Editing a nanobody against ammonia monooxygenase

The target is ammonia monooxygenase from Chromatiaceae, possibly a single domain of it.

Target sequence: MGSSVIATCSACGYQSEPLMIGGGMADFHALCAFPAYCAKGNHLLTINLFDDPCRCRTHRAVALPYNDPALVGEAGRNIVVSWNFDNRTAILTDGRYFCPACHQNTLSFADYGLMWD

Starting nanobody, numbered sequentially along the chain: EVQLVESGGGLVQAGGSLRLSCAASGFTISNAYIYWYRQAPGKEREWVAAILLKGRTVYADSVKGRFTISRDNSKNTVYLQMNSLKPEDTAVYYCNVVRLLRRGGTGDYWGQGTQVTVSS

Predicted structure:
Amino acid sequence: MGSSVIATCSACGYQSEPLMIGGGMADFHALCAFPAYCAKGNHLLTINLFDDPCRCRTHRAVALPYNDPALVGEAGRNIVVSWNFDNRTAILTDGRYFCPACHQNTLSFADYGLMWD
Amino acid sequence: EVQLVESGGGLVQAGGSLRLSCAASGFTISNAYIYWYRQAPGKEREWVAAILLKGRTVYADSVKGRFTISRDNSKNTVYLQMNSLKPEDTAVYYCNVVRLLRRGGTGDYWGQGTQVTVSS
């Protein structure tokens, strides 16, 4: 059963749609949904961490998962979500992240509270 | 005044090597996302390799272990070293640069392409 987060930017007011995180019960061995940045299209999207590399299909470009150090401005103290997948762990913290709207490290993720399958 | 000029293409026999260059002017490549794409006749343009903002490189499966993307910030130039070339690598190769602008937005720039032909 997957979880959800929402991303908000304290500098410019950008707010994402709710973002699916992790794997559904039927597909958890092949799916770990996670937020990512597509520089080609300059937007936030959800990708599958099982893909290597992760891609934005719309813009035919590599996409960076938000746990990539290039998108982390300041590490947080607390975990917002954590998912084990393919012998790895994907984590988002309450730190500051790269904002796709203003390009400052002022984006934060919060638990949205919606569960999905 | 942003300009990207590819060079280094040509005809090479299978198994051979070529090094493509993409010289940038009007901005610095150290703060940009850098991509190589290729397009064979009658096919869609496909992604080949990238340098991400902090310098990490990524490759399409079809070229992993044979192609190496790199950059020389002092020359403001990007390279694609192509080894063990195959006939299916024949295409026009395009350098693409996406720069992040202050306050948001991007500049998305393409070179005109350089032809690579691999004969069997």

All structures and outcomes here were computed by a structural model, so they are plausible predictions that no experiment has checked.

Candidate 1. The binder's Lys54, in CDR2, lay against the target's Ala70 and was changed to Gln. Predicted binding was about level with the parent, here the starting design, which was kept. Gln still met Ala70, although the binder's Tyr33 lost contact with the target's Tyr37. The positive charge seemed dispensable beside a small nonpolar residue.

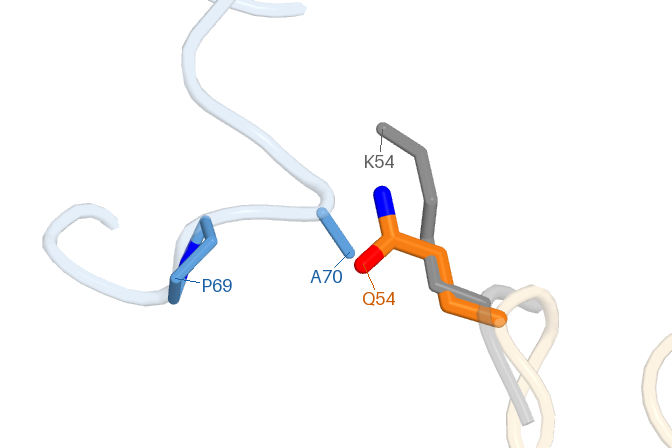
Lys54 to Gln near Pro69 and Ala70, with the old side chain gray, the new one orange and target residues blue. In every panel, a dashed line is a polar contact in that particular model; the text counts only contacts that most of the models share.

Candidate 2. The edit Lys54 to Gly removed the side chain that rested on the target's Ala70. Again the prediction hardly moved, and the parent stayed. Gly only grazed Ala70, but the binder's Trp47 and Leu52 gained contact with the target's Val62, and its Val58 with the target's Pro53, perhaps offsetting the loss.

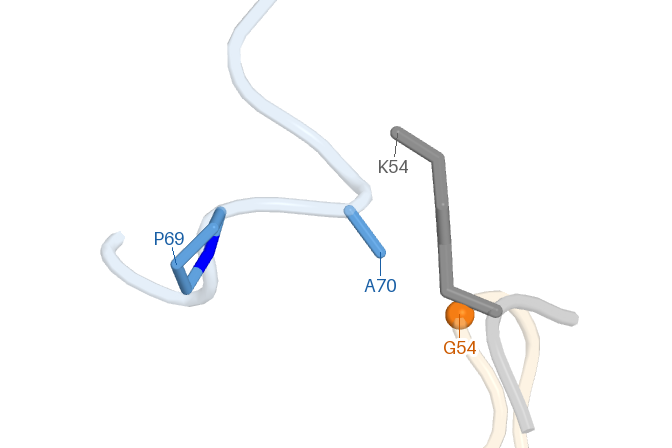
Lys54 to Gly, with the target's Pro69 and Ala70.

Candidate 3. In CDR3, the binder's Leu101 hydrogen-bonded through its backbone to the target's His103. The edit Leu101 to Val was predicted to weaken binding greatly and was dropped. The model could not place this binder reliably. Val branches close to the backbone and may have disfavored the loop shape that the bond required.

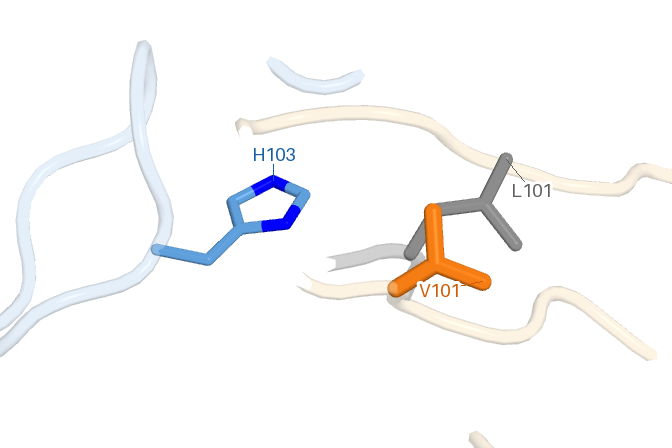
Leu101 to Val beside the target's His103.

Candidate 4. The edits were Val58 to Leu in CDR2 and Arg103 to Thr in CDR3. Val58 had touched the target's Val62, while Arg103 only brushed its Ala101 and Cys102. The pair came out far behind in the prediction, with no dependable binding orientation. The longer Leu may have crowded a snug site, but neither edit was tested alone.

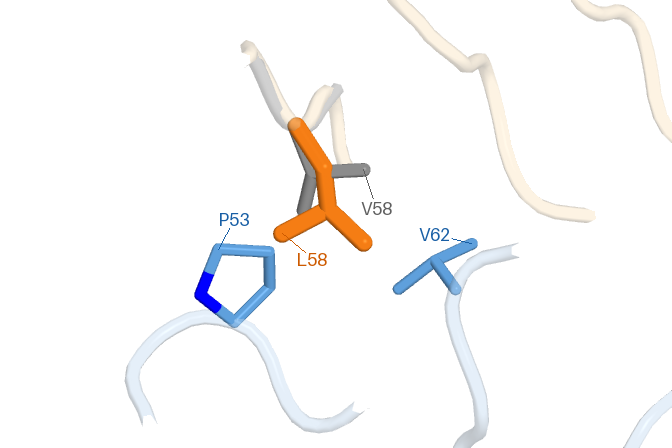
Val58 to Leu, overlaid on the parent's pose, with the target's Pro53 and Val62.

Candidate 5. Thr57 to Ile altered a CDR2 residue without lasting target contact, and Leu100 to Glu altered a CDR3 residue nestled against the target's Phe98 and His103. This was a much poorer predicted binder, and its placement was uncertain. Burying a carboxylate against an aromatic surface is costly, which made Glu the likelier cause, though Ile could have contributed.

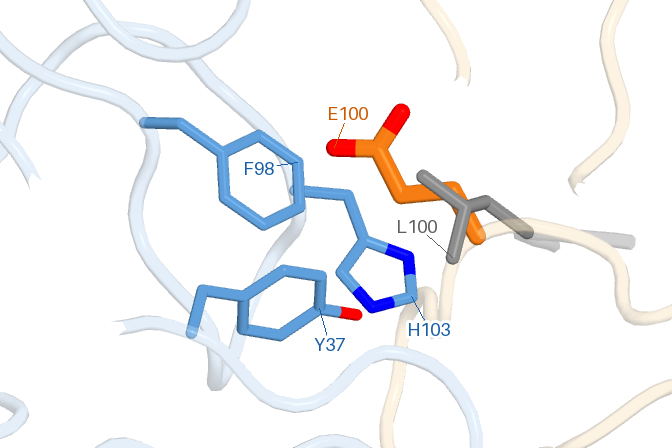
Leu100 to Glu, superimposed on the parent's pose, with the target's Tyr37, Phe98 and His103.

Candidate 6. Leu52 to Asn in CDR2 was paired with Gly104 to Leu in CDR3. Leu52 had leaned on the target's Leu64, and Gly104 had skimmed its Ala101, Cys102 and His103. By the model, the candidate was far less likely to bind, and no convincing complex emerged. Losing a hydrophobic contact, adding bulk to the loop, or both could have been responsible.

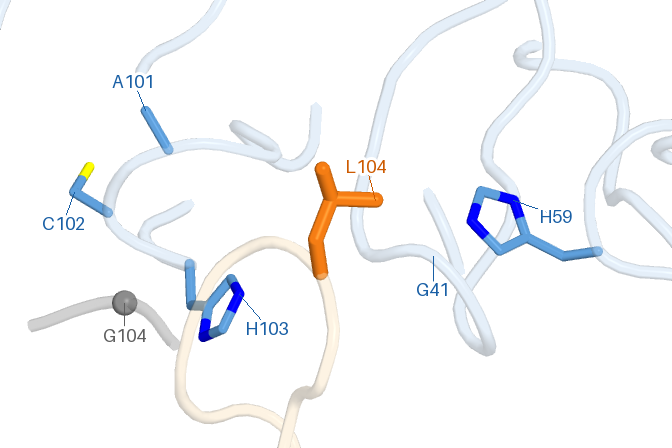
Gly104 to Leu, set on the parent's pose, with the target's Gly41, His59, Ala101, Cys102 and His103.

Candidate 7. The edits were Tyr35 to Arg in CDR1 and Arg103 to Tyr. Tyr35 had lightly touched the target's Ala39, Lys40, Ala61 and Val62, and Arg103 its Ala101 and Cys102. Predicted binding weakened sharply. The binder took a different pose, in which neither new residue held on to the target. Arg35 may have been unwelcome near the positive Lys40, but its effect could not be separated from that of Tyr103.

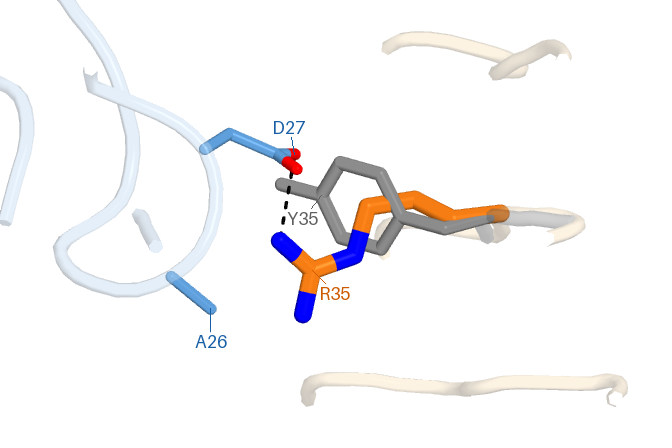
Tyr35 to Arg, with the parent laid onto the new pose, near the target's Ala26 and Asp27.

Candidate 8. Leu101 to Thr and Gly104 to Glu changed the binder residue whose backbone bonded to the target's His103 and the glycine that lay lightly along target residues 101 to 103. The candidate fell far behind in the prediction and had no trustworthy pose. Thr branches like Val, so it may have disturbed the loop as suspected in candidate 3, although Glu104 could also have mattered.

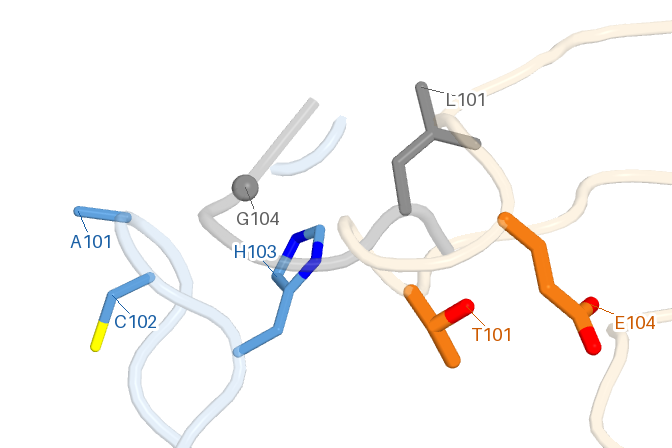
Leu101 to Thr and Gly104 to Glu, overlaid on the parent's pose, with the target's Ala101, Cys102 and His103.

Candidate 9. Leu52 to Asp, made alone, replaced the binder's contact partner for the target's Leu64. It gave a far poorer predicted binder, which the model could not dock with confidence. Together with the Asn in candidate 6, this suggested that position 52 needed a nonpolar side chain, since a polar one would give up water for little return against leucine.

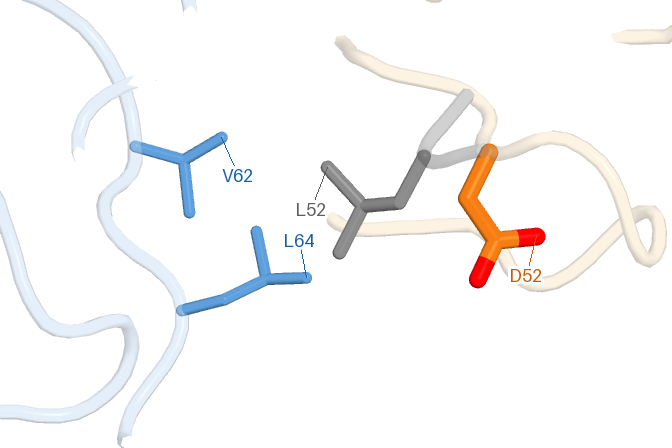
Leu52 to Asp, placed on the parent's pose, with the target's Val62 and Leu64.

Candidate 10. Val58 to Met and Leu100 to Trp enlarged the binder residues touching, respectively, the target's Val62 and its Phe98 and His103. The edits were predicted to weaken binding severely. The pose shifted, and neither new side chain kept a stable contact. The binder's Tyr33, Glu44 and Val98 also stopped packing against the target's Tyr37, Arg60 and Lys40, respectively. One or both sites probably lacked room for more bulk.

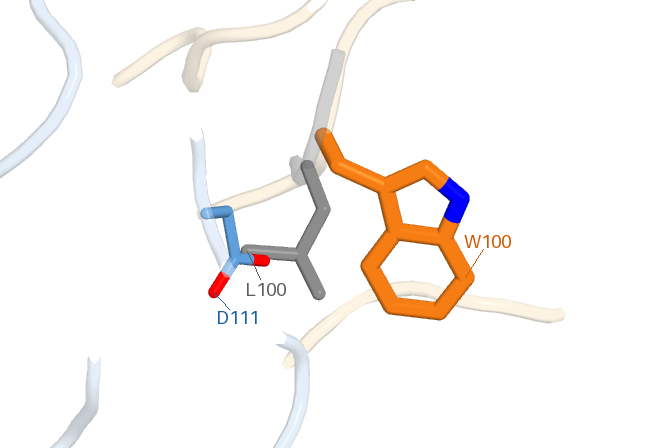
Leu100 to Trp, with the parent laid onto the new pose, near the target's Asp111.

Candidate 11. Arg103 to Lys and Gly104 to Asn changed neighboring CDR3 residues that made only glancing contact around the target's Ala101 and Cys102. The candidate was less likely to bind, by the model, so the starting design remained the parent. Lys103 brushed Ala101, while Asn104 hydrogen-bonded to the target's Asn42 and, backbone to backbone, to Ala101. The binder's Tyr35 and Trp47 also gained contacts. However, its Leu100 left the target's Phe98, and its Glu44 and Val98 lost packing, which may have outweighed the new bonds.

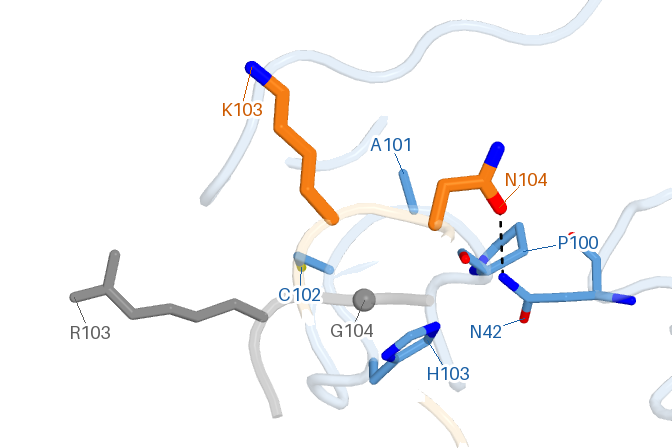
Gly104 to Asn and Arg103 to Lys, with the target's Asn42, Pro100, Ala101, Cys102 and His103.

Candidate 12. Ala32 to Ser edited a CDR1 residue with no regular partner on the target. Predicted binding was essentially unchanged, and the edit was not retained. Ser also stayed clear of the target, though the binder's Val58 picked up the target's Pro53. A small change away from the contact surface apparently cost little.

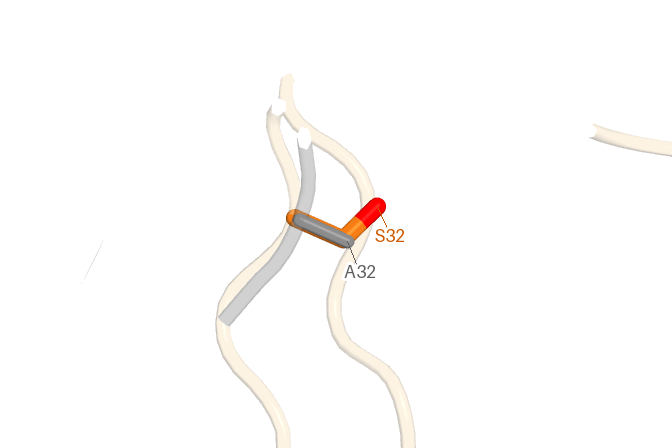
Ala32 to Ser, with no target residue close enough to draw.

Candidate 13. The binder's Tyr33, in CDR1, sat against the target's Tyr37 and Ala39. The edit Tyr33 to Phe produced a better predicted binder, which became the parent. Phe kept those contacts and reached the target's Leu64. The binder's Tyr35 now pressed against the target's Lys40 and Ala61, and its Trp47 against Val62. Removing the hydroxyl probably let the ring settle into a largely nonpolar patch.

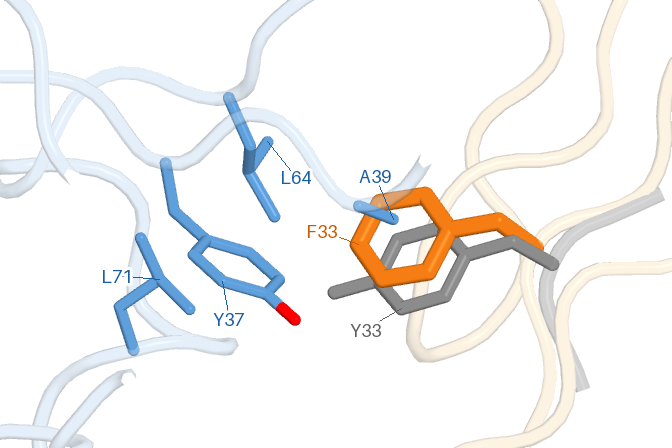
Tyr33 to Phe among the target's Tyr37, Ala39, Leu64 and Leu71.

Candidate 14. Ala32 to Ser and Lys54 to Gly were made together on the Phe33 parent, where Ala32 stood apart from the target and Lys54 touched its Ala70. The candidate came out ahead in the prediction and became the parent. Ser32 remained out of contact and Gly54 just skimmed Ala70, but the binder's Leu53 now met Ala70, and its Tyr35 hydrogen-bonded to the backbone of the target's Val62. Gly may have let CDR2 reseat itself. Each edit had been neutral alone on the starting design, so the gain may have depended on their pairing or on Phe33.

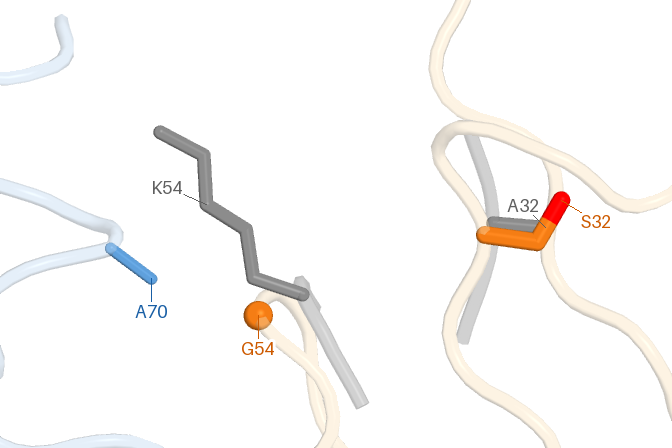
Lys54 to Gly and Ala32 to Ser, with the target's Ala70.

Candidate 15. In the new parent, the binder's Val58 fitted against the target's Pro53 and Val62. Val58 to Arg made binding far less likely, by the model, and left the pose unresolved, so it was discarded. Leu and Met had also fared badly here, albeit alongside other edits, which suggested a site suited to a compact nonpolar residue.

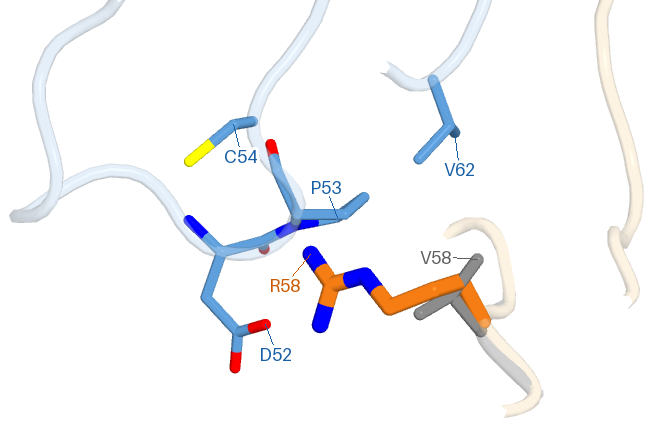
Val58 to Arg, overlaid on the parent's pose, with the target's Asp52, Pro53, Cys54 and Val62.

Candidate 16. Gly104 to Trp put a large ring where the binder had only grazed the target's Ala101, Cys102 and His103. This was predicted to weaken binding, and the parent was kept. Trp did lie against Ala101, so the contacts alone did not explain the decline. Every candidate replacing Gly104 had fallen behind, perhaps because the loop needed glycine's backbone freedom.

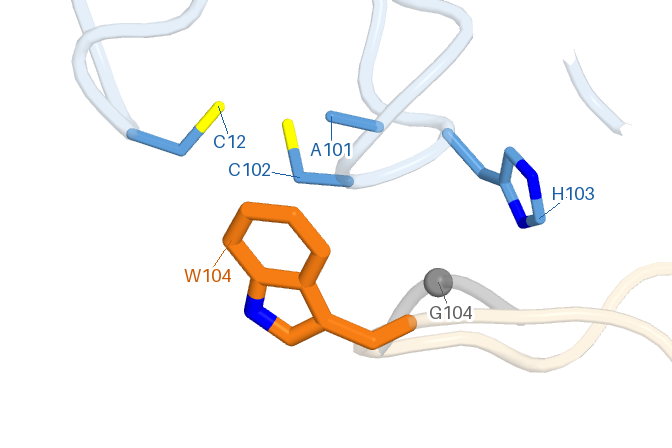
Gly104 to Trp, with the target's Cys12, Ala101, Cys102 and His103.

The best design was candidate 14, carrying Ala32 to Ser, Tyr33 to Phe and Lys54 to Gly. It was a far better predicted binder than the starting design, and the model was confident in its interface.

Final sequence: EVQLVESGGGLVQAGGSLRLSCAASGFTISNSFIYWYRQAPGKEREWVAAILLGGRTVYADSVKGRFTISRDNSKNTVYLQMNSLKPEDTAVYYCNVVRLLRRGGTGDYWGQGTQVTVSS

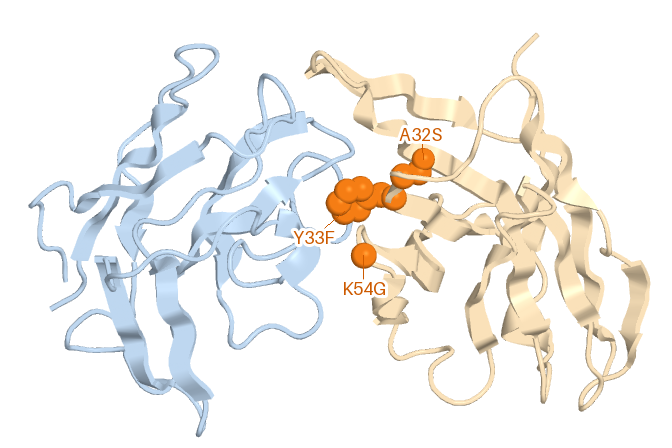
The final complex, with the target pale blue, the binder pale orange and the side chains that differ from the start as orange spheres.

For this target, the predictions favored well-fitted nonpolar side chains: binder Phe33 against the target's Tyr37, Ala39 and Leu64, Leu52 against its Val62 and Leu64, a compact Val58 against its Pro53 and Val62, and Leu100 against its Tyr37, Phe98 and His103. The binder's Tyr35, Trp47, Leu53 and Val98 extended this packing. In CDR3, the model preferred Leu101, bonded through its backbone to the target's His103, and Gly104.

Polar anchors completed the modelled interface, though none was edited. The binder's Tyr37 and Glu44 held the target's Arg60, its Arg56 paired with the target's Asp68, and its Asn96 and Asp108 engaged the target's Lys40.

The predictions argued against polar residues at binder position 52, longer side chains at 58, branching near the backbone at 101 and replacing Gly104. Less certainly, because the edits came in pairs, they disfavored charge or extra bulk at 100 and Arg at 35. Positions 32 and 54 were tolerant, and did best as Ser and Gly together with Phe33.